# Minibinder mutations against a Sphingobacteriaceae XRE-family HTH transcriptional regulator

Target sequence: MAAIEQYVIDFVIKLRDKHNLNQEDIATILGVKRTFITNVESAKNRAKYNLSHIDKLADHFGISPKDFLPEKSLIKE

Starting binder: SKKTITEVLQELLEEIIQFIPDGDDDGDDDGDDTQNGNKVSDADILSLLNLVINTGNEDAKKKLAEMVKKSDPETQKVVAKMVKDALKS

Backbone model:
């Protein structure tokens, strides 16, 4: 799995924790089943957030979808 | 001597805006390419976008623009929003 995808997943975990929300709350915001969120957050990363999901979360929490990206490049050289 | 990150992002935004249907797209929307084997990966879009925002890499900009052109209108709109926000819109 790409480092950027894992960064987004971790960001959402931190974001929902900051707001005292759980996986089911995120599923409701996105209009998906809770099992989708479970699969995204699992160590196997069976599912991934897409750009539409990022946009919806950003809108819900009043932040920019750009905020889901790292402030510095994740390029390993 | 070289283009700044801001200049690269401005060029990228101008290209992407031309793809977005809500911007008064008078071309035919041919959606038959949305499910073929050329589907664009959101991971690749995010990685290239992050690279362009942080470094201004022109090769990444060109690749990103090509990938966004092939993407859903929803993806195109979100990428445009992210580029606008990177420009401190």
């Amino acid at each position: 799995m790409a480092a950027i995808e894992q960064y987004v997943i971790d960001f959402v975990i931190k974001l929902r924790d900051k707001h005292n929300l759980n996986q089911e709350d995120i599923a409701t915001i996105l209009g998906v089943k809770r099992t989708f969120i479970t699969n995204v957050e699992s160590a196997k990363n069976r599912a991934k957030y897409n750009l539409s999901h990022i946009d919806k979360l950003a809108d819900h929490f009043g932040i920019s979808p750009k905020d889901f990206l790292p402030e510095k490049s994740l390029i390993k050289e | 001597s070289k283009k700044t990150i801001t200049e690269v992002l401005q060029e990228l935004l101008e290209e992407i805006i031309q793809f977005i249907p809500d911007g008064d797209d008078d071309g035919d929307d041919d959606g038959d390419d949305t499910q073929n084997g050329n589907k664009v990966s959101d991971a690749d879009i995010l990685s290239l976008l992050n690279l362009v925002i942080n470094t201004g890499n022109e090769d990444a900009k060109k690749k990103l623009a090509e990938m966004v052109k092939k993407s859903d209108p929803e993806t195109q709109k979100v990428v445009a929003k992210m580029v606008k926000d990177a420009l401190k819109s």

All structures and effects described here are computed predictions, not measurements.

## K77->R

The starting binder is the first reference, the design to beat. Its K77, in helix 5, makes no lasting target contact. Is K77->R beneficial, detrimental or neutral?

Prediction: Neutral. R77 keeps the positive charge and also finds no partner. The reference stands.

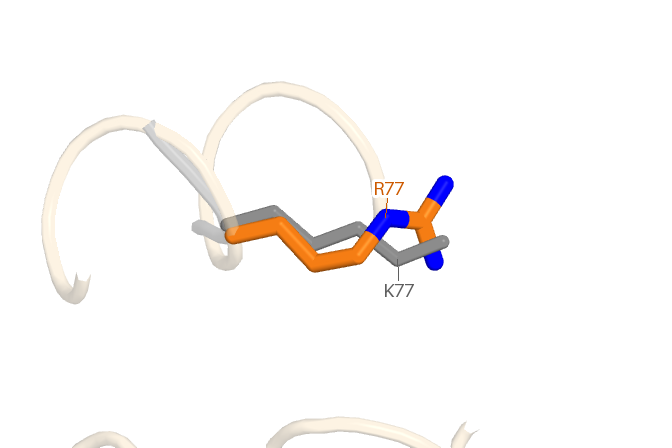
K77->R, with no target residue close enough to draw; close-ups show old side chains gray, new ones orange and target residues blue. Dashes in these pictures mark polar contacts in a single prediction; the text follows the consensus of the predictions, so the two can differ.

## A43->V, L51->M

In binder helix 3, A43 rests against target E5, while L51 grazes target S73 and I75. What is the binding outcome of A43->V with L51->M?

Prediction: A large reduction. The candidate has no reliable binding pose and is dropped. Branched valine may crowd target E5, but neither mutation is tested alone.

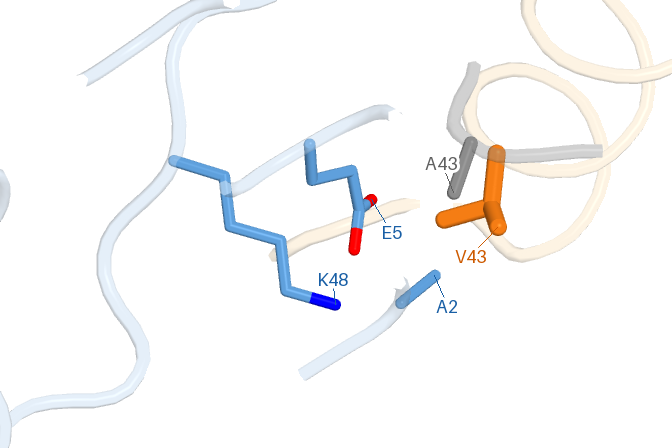
A43->V with target A2, E5 and K48.

## N54->V, K81->R

Binder N54 touches target K72, and binder K81 forms a salt bridge with target D55 while leaning on P65. How do N54->V and K81->R affect target engagement?

Prediction: Probably no change. V54 touches target K72 and S73, and R81 preserves both of lysine's contacts, suggesting that either positive side chain serves. Neither mutation is kept.

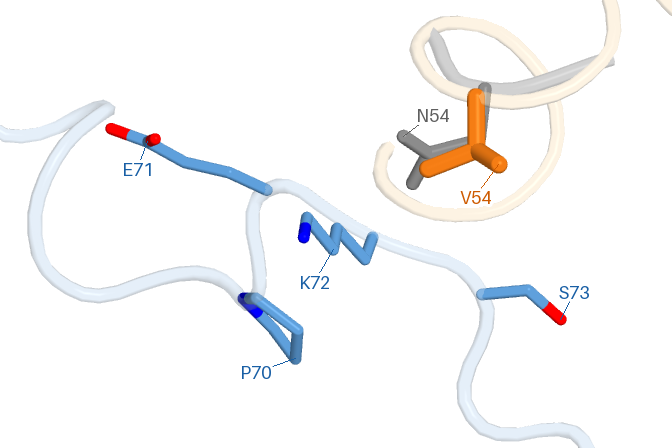
N54->V with target P70, E71, K72 and S73.

## D42->N, A43->L, V78->F

Binder D42 lies against target N50 and L51, hydrogen-bonding to the latter's backbone. Binder A43 meets target E5, and binder V78 meets target L51 and D55. Are D42->N, A43->L and V78->F together beneficial, detrimental or neutral?

Prediction: Strongly detrimental. No convincing complex emerges, and the reference stands. Two larger side chains may overfill the interface, or the lost charge may matter.

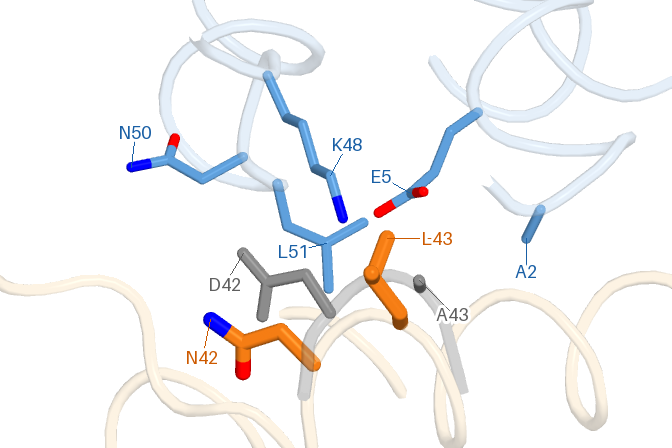
A43->L and D42->N with target A2, E5, K48, N50 and L51.

## S89->Q

The binder's last residue, S89, has no consistent target contact. What does S89->Q do to binding?

Prediction: No meaningful shift. The longer glutamine hydrogen-bonds to target K66, but an exposed bond at a flexible terminus may be worth little. The reference stands.

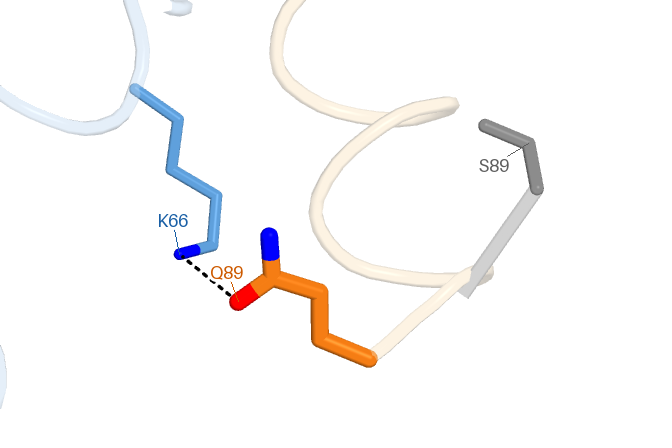
S89->Q with target K66.

## D42->Y, L46->V, N54->V

Binder L46 nestles among the target's hydrophobic I4, L51, I54 and L69. Along the same helix, D42 bonds to the backbone of target L51, and N54 touches target K72. What follows for engagement from D42->Y, L46->V and N54->V?

Prediction: Probably much weaker engagement. The candidate lacks a dependable pose and is discarded. V54 is tolerated alongside R81, so suspicion falls on bulky Y42 or on V46, which may be too short for the patch.

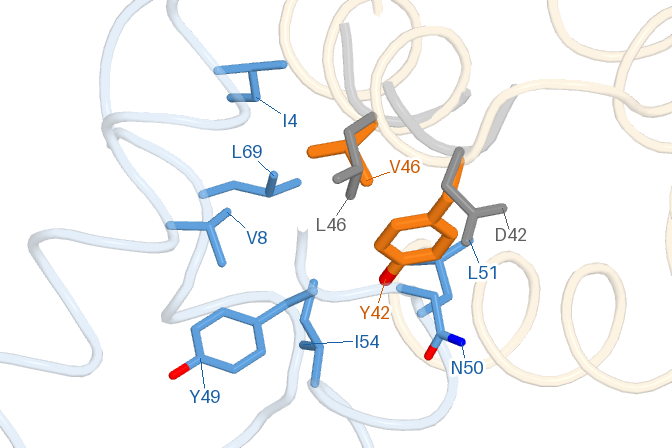
L46->V and D42->Y with target I4, V8, Y49, N50, L51, I54 and L69.

## L46->S, L49->I, I53->A

Binder L46 covers that hydrophobic patch, L49 contacts target L69, and I53 brushes target K66 and L69. Which label fits L46->S, L49->I and I53->A: beneficial, detrimental or neutral?

Prediction: Detrimental, by a wide margin. No trustworthy pose remains, probably because the trio strips or reshapes the nonpolar surface around target L69. The reference stands.

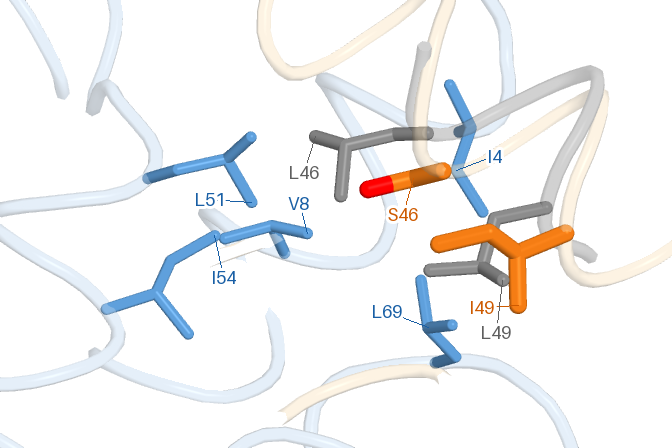
L46->S and L49->I with target I4, V8, L51, I54 and L69.

## E14->Q, L46->M, N54->V

Binder E14, in helix 1, makes no stable target contact, whereas L46 sits on the hydrophobic patch and N54 on target K72. What is the binding outcome of E14->Q, L46->M and N54->V?

Prediction: A steep reduction. The candidate has no reliable pose and is dropped. These mutations are chemically modest, and the contacts do not single out a cause.

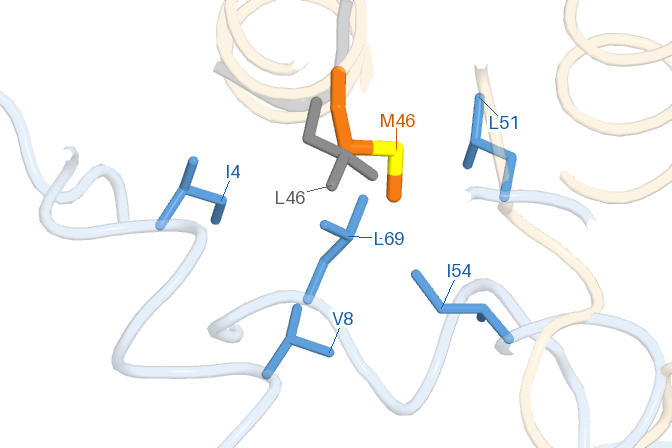
L46->M with target I4, V8, L51, I54 and L69.

## I17->E, A65->V

Binder I17 and A65, in helices 1 and 4, lie off the interface. How does engagement respond to I17->E and A65->V?

Prediction: Probably no change. Neither new residue reaches the target. Binder N50 loses its contact with target I4 and its bond to the target P70 backbone, at no evident cost. The reference stands.

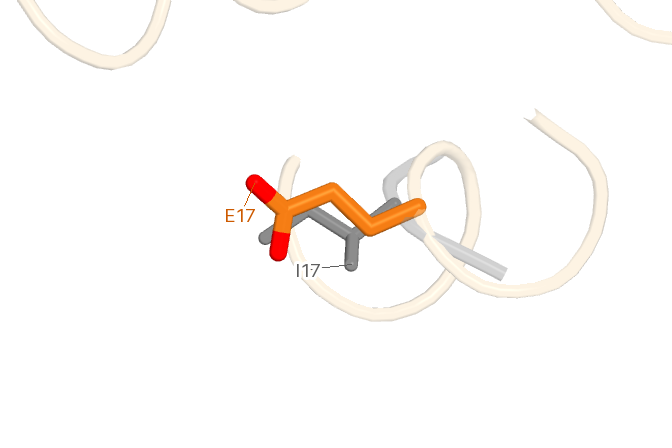
I17->E, with no target residue near enough to draw.

## N50->E, A86->E

Binder N50 touches target I4 and P70 and hydrogen-bonds to the backbone of P70 and L74. Binder A86 lies against target K66. Are N50->E and A86->E beneficial, detrimental or neutral?

Prediction: Severely detrimental. With no credible pose, the candidate is discarded. Glutamate cannot donate hydrogen bonds as asparagine does and may bury a charge against the target loop, though E86 could also contribute.

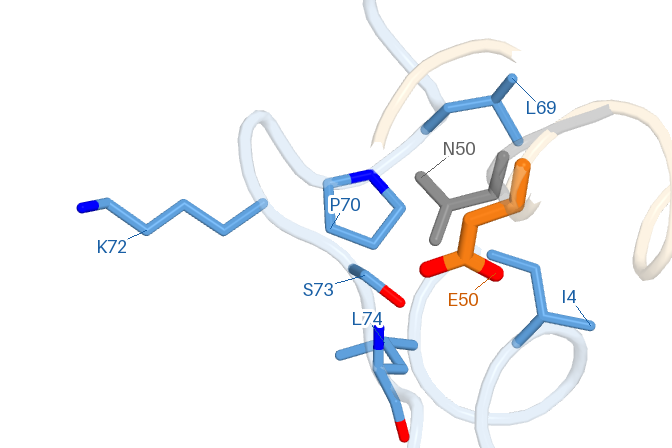
N50->E with target I4, L69, P70, K72, S73 and L74.

## K63->R

Binder K63, in helix 4, has no regular target partner. What is the binding outcome of K63->R?

Prediction: No appreciable shift. R63 retains the charge and likewise stays clear of the target. The reference stands.

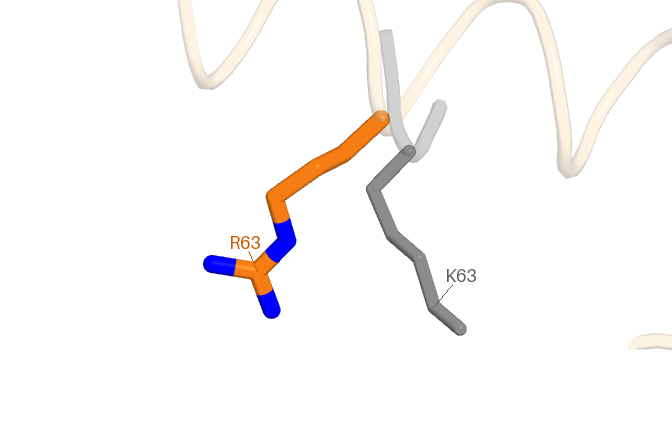
K63->R, with no target residue within drawing range.

## L51->H

Binder L51 only skims S73 and I75 in the target's C-terminal loop. What does L51->H mean for engagement?

Prediction: Probably stronger engagement. H51 lies against both residues and hydrogen-bonds to target S73, so a ring with polar atoms seems to suit this partly polar site. Binder N50 also gains contact with target L69 and trades its bond to the P70 backbone for one to K72. This candidate becomes the reference.

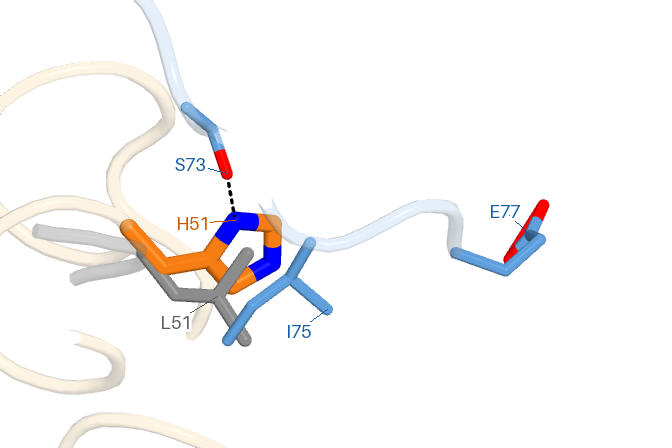
L51->H with target S73, I75 and E77.

## S47->L, S89->Q

In the new reference, binder S47 touches target I75, and S89 has no lasting partner. Are S47->L and S89->Q beneficial, detrimental or neutral?

Prediction: Beneficial. L47 offers target I75 more hydrophobic surface, while Q89 just grazes target K66. Since Q89 alone is neutral in the starting binder, leucine is the likelier cause. Both mutations enter the reference.

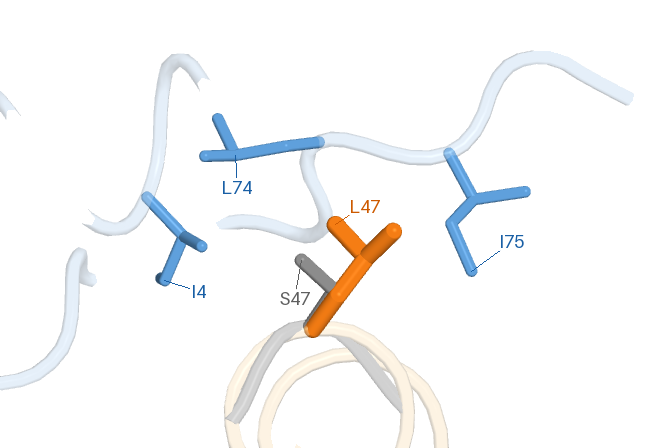
S47->L with target I4, L74 and I75.

## P21->A, L46->M, V78->I

Binder P21 lies off the interface in helix 1, L46 contacts target I4, L51, I54 and L69, and V78 contacts target L51 and D55. What is the binding outcome of P21->A, L46->M and V78->I?

Prediction: An improvement. M46 keeps all but target I4, I78 keeps valine's partners, and binder Q89 gains a hydrogen bond to target K66. Isoleucine may fill space better and alanine may steady the helix, but credit cannot be assigned. M46 also appears in the much weaker candidate with Q14 and V54, so its surroundings seem to matter. All three mutations join the reference.

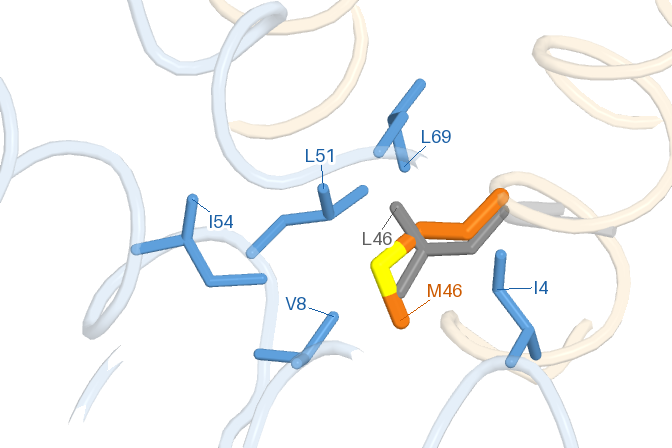
L46->M with target I4, V8, L51, I54 and L69.

## H51->S, K81->E, D85->S

Binder H51 bonds to target S73, K81 pairs with target D55, and D85 bonds to target S64. How do H51->S, K81->E and D85->S alter engagement?

Prediction: Probably far weaker engagement. S51 loses hold of the target loop, and E81 puts a negative charge beside target D55; both plausibly hurt. S85 keeps the bond to target S64 and touches K66. Elsewhere, binder M46 loses target I54, and Q89 loses its hydrogen bond. The reference stands.

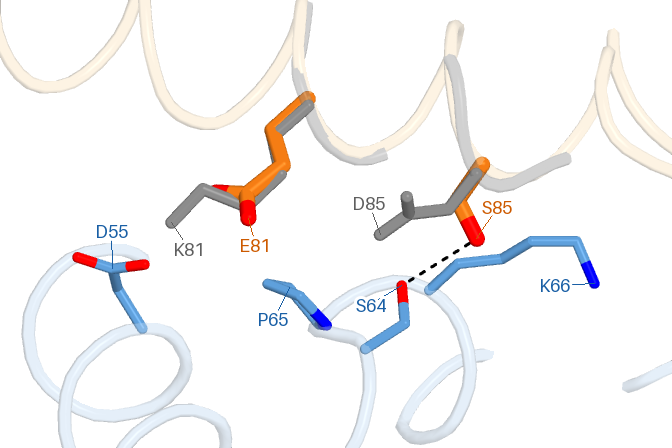
D85->S and K81->E with target D55, S64, P65 and K66.

## M46->S

Binder M46 rests on target L51, I54 and L69. Is M46->S beneficial, detrimental or neutral?

Prediction: Highly detrimental. This mutation alone leaves no reliable pose, probably because small, polar serine cannot cover the hydrophobic patch. The reference stands.

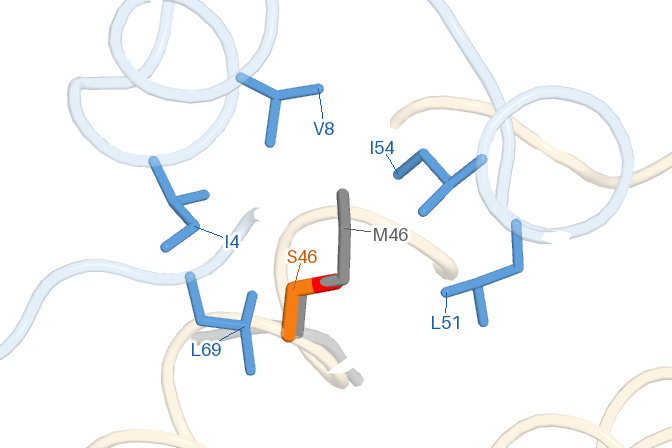
M46->S with target I4, V8, L51, I54 and L69.

## What this target wants

The best design carries P21->A, L46->M, S47->L, L51->H, V78->I and S89->Q, and is predicted to bind far better than the starting binder.

Final binder: SKKTITEVLQELLEEIIQFIADGDDDGDDDGDDTQNGNKVSDADIMLLLNHVINTGNEDAKKKLAEMVKKSDPETQKIVAKMVKDALKQ

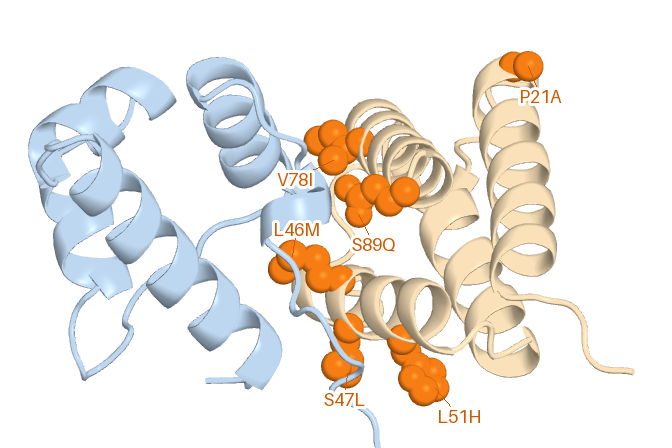
The final complex, with the target pale blue, the binder pale orange and mutated side chains as orange spheres.

Binder helices 3 and 5 carry the interface. The predictions favor a long hydrophobic residue, methionine or leucine, at binder position 46, supported by L49, I78 and M82 over target L51 and L69. Along the target's C-terminal loop, they favor binder L47 against I75, and hydrogen bonds from binder N50 to the backbone and binder H51 to S73. The modelled interface also pairs a positive residue at binder 81 with target D55, binder D85 with target S64, and binder D42 with the target L51 backbone.

Above all, the predictions argue against serine at binder 46. Enlarging A43, replacing D42, an aromatic residue at 78 and negative charge at 50, 81 or 86 also look risky, though each is tested only alongside other mutations.